Replacements in a minibinder against a Streptomyces sigma-70 region 2 protein

The target was an RNA polymerase sigma-70 region 2 domain-containing protein from Streptomyces, possibly just one domain of it.

Target sequence: MKSTDTPARRPGSLDDLLVKVGRGDRDAFGQLYDRITPLLLSRRQVGGATPDEAADQVRAGLVRLWRDAPGYPPGSGAMAWIWHHSHP

Starting sequence of the 93-residue minibinder: MSEEAIELFKREIKAFLDHIKKQYGISDEVREKLIREIDKVDPNDEAALRSAFKSIARVLKKENPSIDADLLGEALAMQAALAMERAKEREKQ

Predicted structure:
Amino acid sequence: MKSTDTPARRPGSLDDLLVKVGRGDRDAFGQLYDRITPLLLSRRQVGGATPDEAADQVRAGLVRLWRDAPGYPPGSGAMAWIWHHSHP
Amino acid sequence: MSEEAIELFKREIKAFLDHIKKQYGISDEVREKLIREIDKVDPNDEAALRSAFKSIARVLKKENPSIDADLLGEALAMQAALAMERAKEREKQ
């Protein structure tokens, strides 16, 4: 049924989720959201944001991430990519 | 890096750790242990930093198994890179 087997990419890995997000997979986006949002909130608040400001900034950054994800090069370092593309 | 820059860097890492502690309900005992690990690290030794962040993430996961240790270790490394950038910018002023 599969026409090709690619080298092992771990299901559920951050890389796997990000590739799927780039293809428009909303379930993958939800899973990515759940995993990274606590860390992104911490980043904003360490930078001086109030909790409400941090929530707004993370929301805006996740919109940007959604728009940019089709350009993610698979296997290039998902966390670093997310960190750079989730700024508001 | 100057001593002032190193202190700023460590302060920012500790602040991020304290936010993680709040989000995941980490005990004061574990926090104090991790603060000591941060205080010992040489921020100019990239390998030691990476090793320290992996160790910190594993300790946190041991206390709260819902933590993704690999993800948290990467987040610590990224936050440290930002803290280093800010500390070096301050030295130029």

All structures were computed rather than measured, as was every judgment of whether a change strengthened, weakened or preserved binding.

The first variant put phenylalanine in place of His19, in the binder's first helix, and isoleucine in place of Leu71, in its fourth. Neither old residue had assignable contacts, because the starting design could not be placed reliably on the target. The variant was predicted to be a better binder than the starting design, and it became the parent sequence. Phe19 lay against the target's Ser42, Gln45 and Val46, and Ile71 against its Leu14, Arg35 and Met79. Nonpolar contact from both helices probably helped settle the binder, though neither replacement could be credited alone.

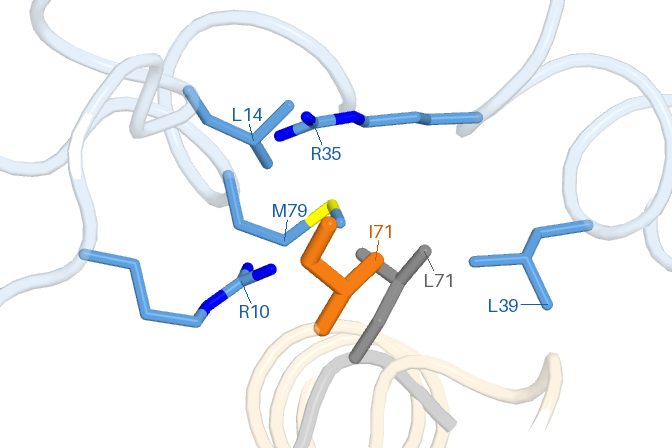
Isoleucine (orange, the new side chain) in place of Leu71 (gray, the old), with the target's Leu14, Arg35, Leu39 and Met79 in blue. These views use one predicted model apiece and draw its polar contacts as dashes; a bond that most other predictions lack is treated as absent in the text.

Next came tryptophan in place of Asp68 and valine in place of Glu74. Asp68, in a loop, had no consistent target contact, while Glu74, in the fourth helix, rested on the target's Met79. Compared with the parent sequence, predicted binding was far weaker, and the pair was dropped. No dependable complex emerged. Valine is shorter than glutamate and less suited to a helix, but the bulky tryptophan could also have been responsible.

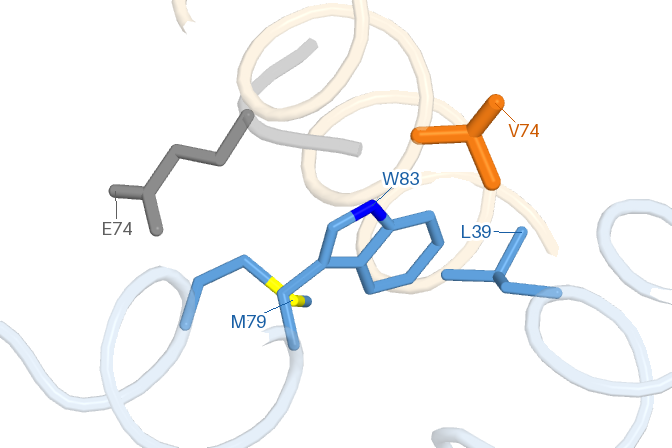
Valine in place of Glu74, overlaid on the parent complex near the target's Leu39, Met79 and Trp83.

Serine was then tried in place of Ala75, whose methyl group sat against the target's Leu39 and Trp83. With this replacement, the binder was expected to bind less avidly, so alanine stayed. The variant's position on the target was uncertain. A hydroxyl between two hydrophobic side chains would probably give up water without finding a good hydrogen-bond partner.

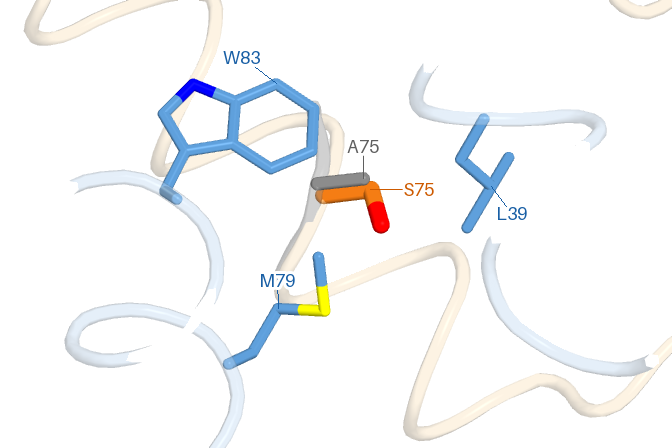
Serine in place of Ala75, with the target's Leu39, Met79 and Trp83.

Another variant had arginine in place of the loop's Asp68 and leucine in place of Glu74, the neighbor of the target's Met79. Versus the parent sequence, it bound far worse in the prediction and was set aside. Its contacts could not be established. Leucine suits both a helix and a methionine partner, so valine's shape was unlikely to be the whole story earlier. Both variants had removed two negative charges, which may have mattered near a target surface bearing arginines.

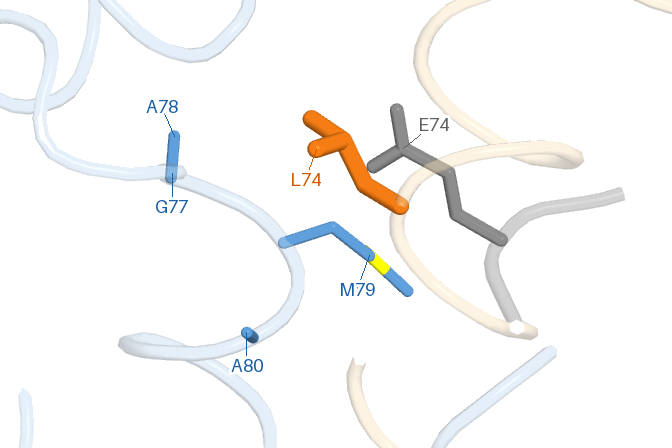
Leucine in place of Glu74, beside the target's Gly77, Ala78, Met79 and Ala80.

Alanine in place of Tyr24 was combined with glutamine in place of Asp68. Tyr24, in the first helix, had leaned on the target's Pro38. The pair was thought to leave the binder far less able to bind, and it was not kept. The model no longer settled on a binding arrangement. Aromatic rings stack well on proline, and alanine could not supply that surface, although the loop replacement may have contributed.

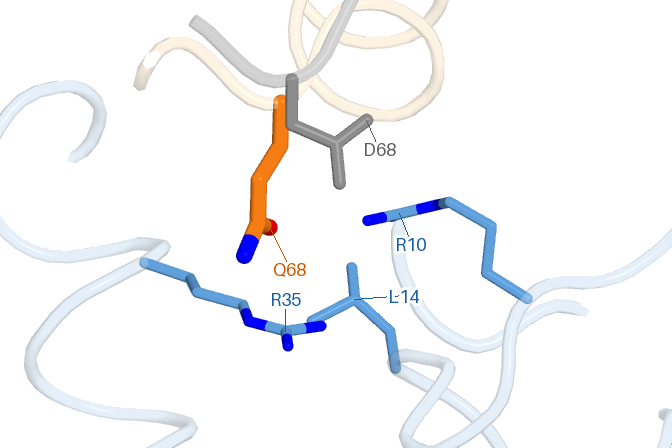
Glutamine in place of Asp68, overlaid on the parent complex near the target's Arg10, Leu14 and Arg35.

Glutamine in place of Asp68 was also paired with alanine in place of Leu72, a fourth-helix residue that only grazed the target's Leu39. Predicted affinity fell sharply, and the parent sequence stood. The binder could not be located with any certainty. Such slight original contacts did not explain the loss; Leu72 may have supported the binder's own fold, or the loop's charge may have mattered.

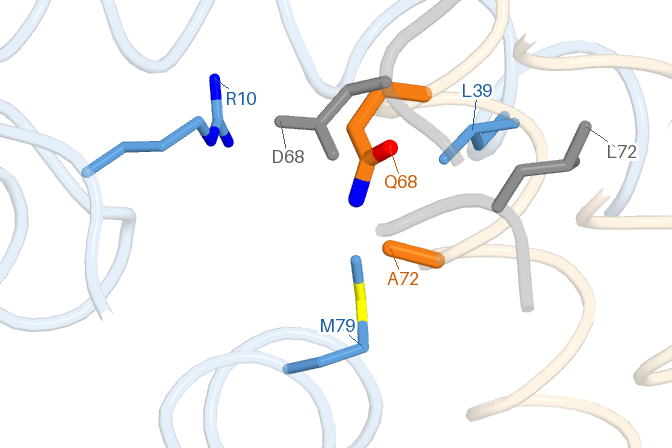
Glutamine in place of Asp68 and alanine in place of Leu72, overlaid on the parent complex with the target's Arg10, Leu39 and Met79.

The following variant carried serine in place of Ala15 and tryptophan in place of Met78. Ala15, in the first helix, brushed the target's Val46, and Met78, in the fourth, lay across its Ala80 and Trp83. This was computed to be a far worse binder than the parent sequence and was discarded. It yielded no trustworthy interface. A rigid indole may not have fitted where flexible methionine did, though the serine's share was unknown.

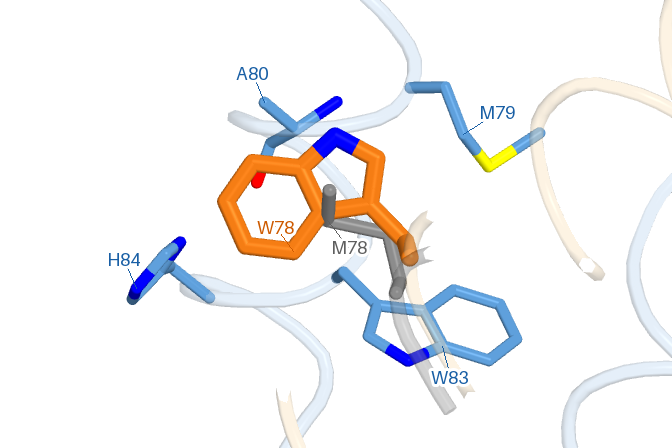
Tryptophan in place of Met78, with the target's Met79, Ala80, Trp83 and His84.

Asparagine in place of Asp68 came with lysine in place of Glu74, again altering the loop and the contact with the target's Met79. Relative to the parent sequence, modelled binding was much weaker, and neither was retained. The way the chains met was unresolved. Lysine has enough hydrocarbon to lie against methionine, so lost acidity was again a plausible cause, though it could not be pinned on either position.

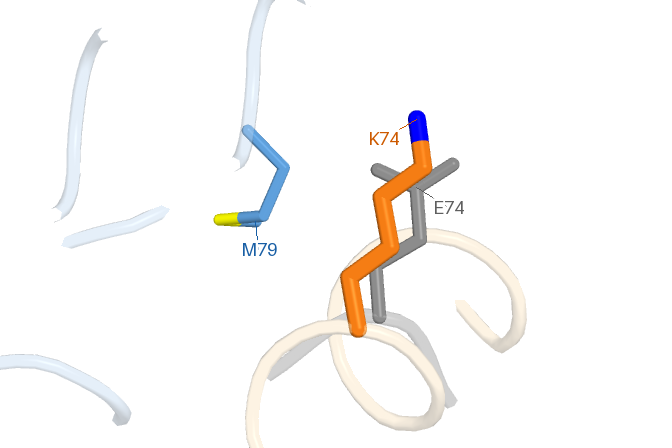
Lysine in place of Glu74, overlaid on the parent complex beside the target's Met79.

Tyrosine in place of Ala75 revisited the spot against the target's Leu39 and Trp83. With tyrosine, the prediction was for less avid binding, and alanine again remained. No new contacts could be read reliably. Together with the serine result, this suggested a close-fitting nonpolar site where a hydroxyl, and perhaps extra bulk, was costly.

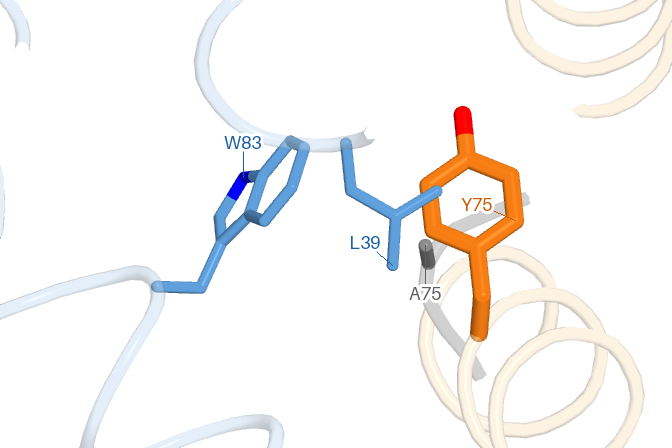
Tyrosine in place of Ala75, with the target's Leu39 and Trp83.

Glutamate in place of Asp68 was tested with leucine in place of Met78, which had covered the target's Ala80 and Trp83. Versus the parent sequence, this variant was predicted to bind worse and was left behind. Its placement was doubtful. Since the loop kept its charge, suspicion fell on leucine, which is branched and lacks the sulfur that lets methionine interact favorably with aromatic rings.

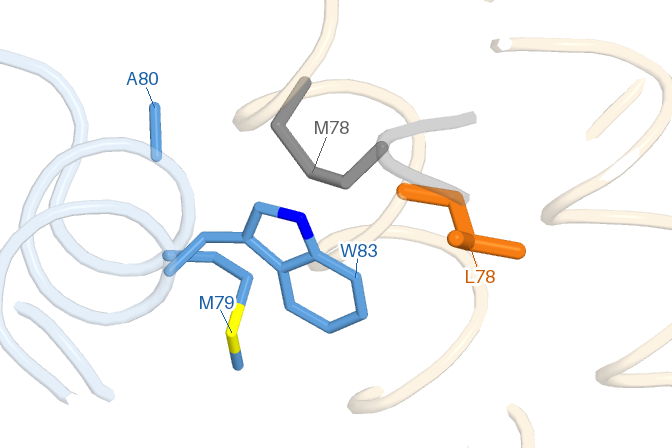
Leucine in place of Met78, with the target's Met79, Ala80 and Trp83.

Phenylalanine then went in place of Tyr24, on the target's Pro38, and methionine in place of Ala75, against its Leu39 and Trp83. In the model, these left the binder far less able to bind, and both were rejected. There was no well-defined complex to inspect. Phenylalanine preserved the ring, so crowding by methionine seemed the likelier cause, although a role for tyrosine's hydroxyl was not excluded.

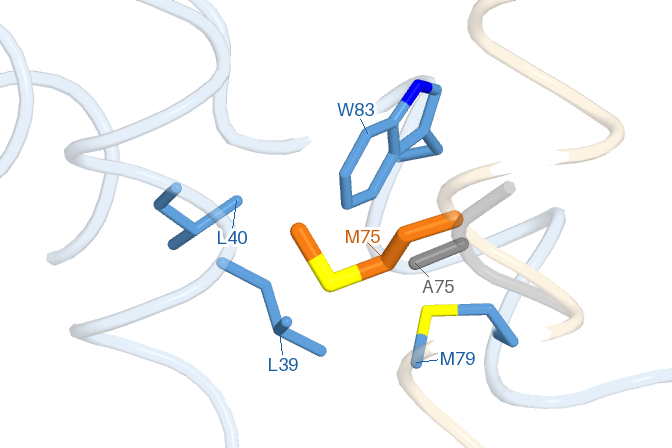
Methionine in place of Ala75, overlaid on the parent complex with the target's Leu39, Leu40, Met79 and Trp83.

Leucine was placed at two sites, in place of Phe19 and of Ile71. Phe19 had touched the target's Ser42, Gln45 and Val46, and Ile71 its Leu14, Arg35 and Met79. Computed affinity was greatly reduced, so the parent sequence was unchanged. Like the starting design, which also had Leu71, the variant lacked a clear seat on the target. Hydrophobicity alone seemed insufficient; the flat ring, isoleucine's branching, or both probably mattered.

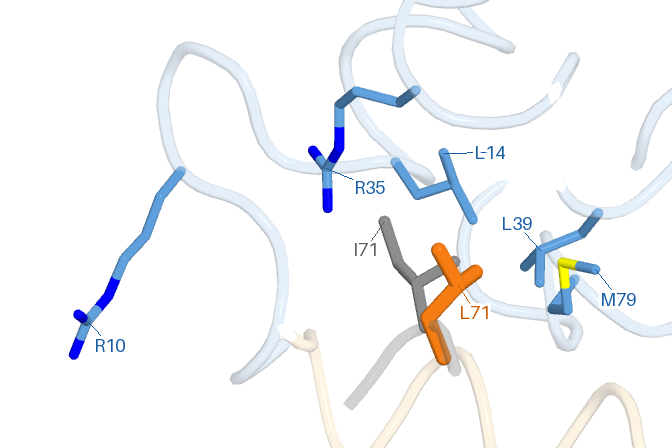
Leucine in place of Ile71, with the target's Leu14, Arg35, Leu39 and Met79.

A further variant had glutamine in place of Phe16 and tyrosine in place of Leu82. Phe16, in the first helix, nestled against the target's Ser42, Arg43 and Val46, while Leu82, in the fourth, just reached its Arg43 and Trp83. The prediction made this a far worse binder than the parent sequence, and it went no further. Its interface was indeterminate. Exchanging a well-packed ring for a polar amide was a likely cost, but the tyrosine was not tested separately.

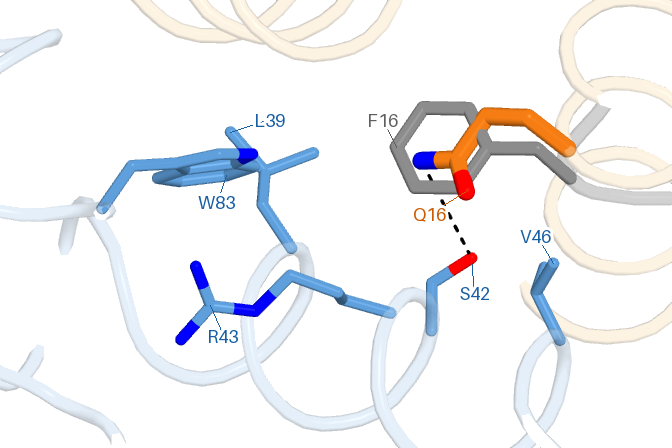
Glutamine in place of Phe16, with the target's Leu39, Ser42, Arg43, Val46 and Trp83.

Valine in place of Phe19 was paired with leucine in place of Ile71, altering the same contacts around the target's Val46 and Leu14. Against the parent sequence, predicted binding was weaker, and the pair was not adopted. Again no arrangement was convincing. Valine probably covered less of the target than the ring had, but Leu71 may have been responsible, and the contacts did not explain why this loss was milder than with two leucines.

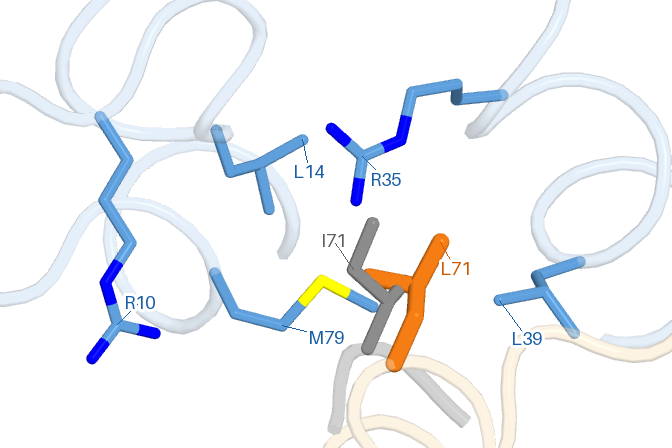
Leucine in place of Ile71 in the Val19 variant, with the target's Leu14, Arg35, Leu39 and Met79.

Phenylalanine in place of Ala75 was combined with aspartate in place of Leu82. The alanine had contacted the target's Leu39 and Trp83, and the leucine had lightly touched its Arg43 and Trp83. With these replacements, the binder was expected to bind more avidly, and the variant became the parent sequence. Phe75 reached the target's Leu39, Arg43, Met79 and Trp83, while Asp82 and the binder's Gln79 both rested on that tryptophan. The first helix's contacts shifted too: Phe16 traded the target's Arg43 and Val46 for Leu39, and Phe19 traded Val46 for Leu41. Either the ring's wider contact or the new charge might have explained the gain.

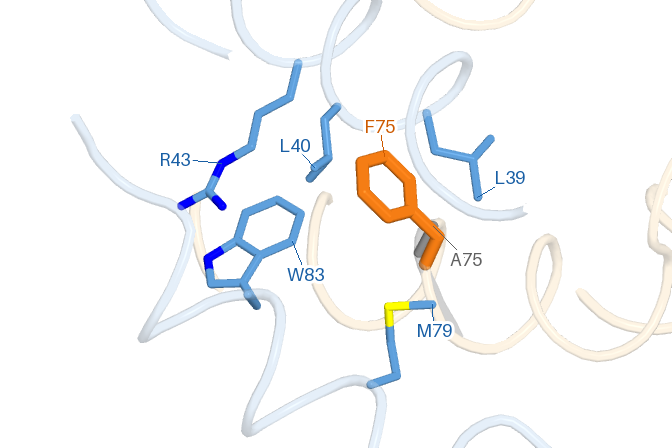
Phenylalanine in place of Ala75, with the target's Leu39, Leu40, Arg43, Met79 and Trp83.

Alanine was then put in place of Phe75, the ring lying among the target's Leu39, Arg43, Met79 and Trp83. Versus the parent sequence, this variant was computed to bind far better, and it became the new parent sequence. Ala75 touched only the target's Leu39 and Trp83, and the binder's Gln79 left that tryptophan. Instead of merely resting on the target's Trp83, Asp82 now hydrogen-bonded to it and formed a salt bridge with Arg43. The ring had probably obstructed these polar interactions despite its broader contact. Only Asp82 distinguished this design from the first variant, so the aspartate accounted for the predicted gain between them.

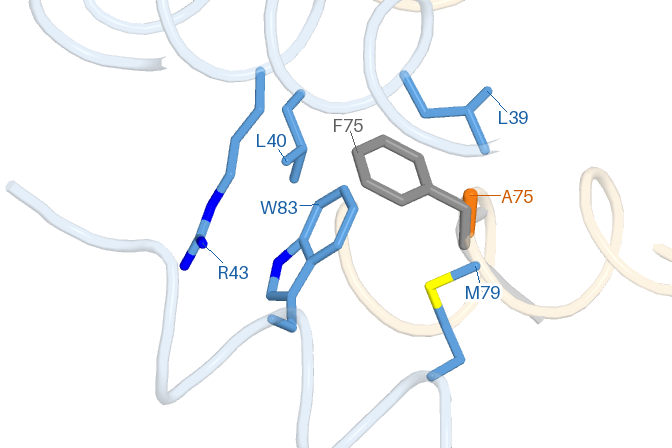
Alanine in place of Phe75, with the target's Leu39, Leu40, Arg43, Met79 and Trp83.

Glutamate in place of Asp68 was next combined with valine in place of Leu72. In this parent sequence, Asp68 skimmed the target's Arg35 and Leu72 skimmed its Leu39. The variant was thought to leave the binder about as able to bind as before, and it was not carried forward. Glu68 lay along the target's Arg35 and made a salt bridge with it, while Val72 still only grazed Leu39. An exposed salt bridge may have gained little over contact with water, or the valine may have offset it.

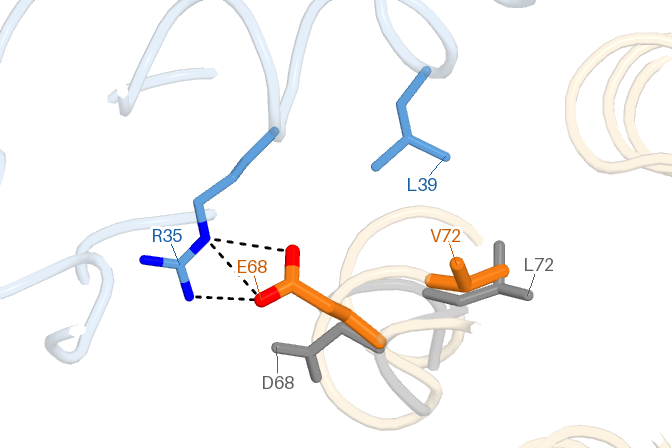
Glutamate in place of Asp68 and valine in place of Leu72, with the target's Arg35 and Leu39.

The best design overall carried phenylalanine in place of His19, isoleucine in place of Leu71 and aspartate in place of Leu82. It was predicted to bind far better than the starting design, with a confidently modelled interface.

Final sequence: MSEEAIELFKREIKAFLDFIKKQYGISDEVREKLIREIDKVDPNDEAALRSAFKSIARVLKKENPSIDADILGEALAMQAADAMERAKEREKQ

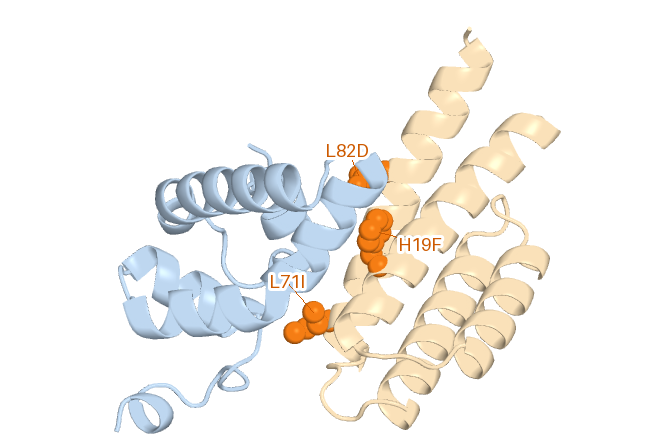
The final complex, with the target pale blue, the binder pale orange and the side chains that differ from the start as orange spheres.

The predictions favored an interface carried by two binder helices. On the first, aromatic Phe16 and Phe19 covered the target's surface from Ser42 to Val46, and Tyr24 lay on its Pro38. The binder's Glu12 also touched the target's Val46, and Gln23 hydrogen-bonded to the target's Ser42 and Pro38 backbone, though neither binder position was varied. On the fourth helix, the predictions favored branched Ile71 against the target's Leu14 and Arg35, Glu74 on its Met79, and flexible Met78 over its Ala80 and Trp83. The firmest preferences were a small nonpolar alanine at binder position 75 and an aspartate at 82, able to engage the target's Arg43 and Trp83 together.

The predictions disfavored polar or bulky side chains at binder position 75. They also went against variants that removed the first helix's rings, replaced Met78, or lost the negative charge at 68 or 74, although those edits always came in pairs and their individual costs remained uncertain.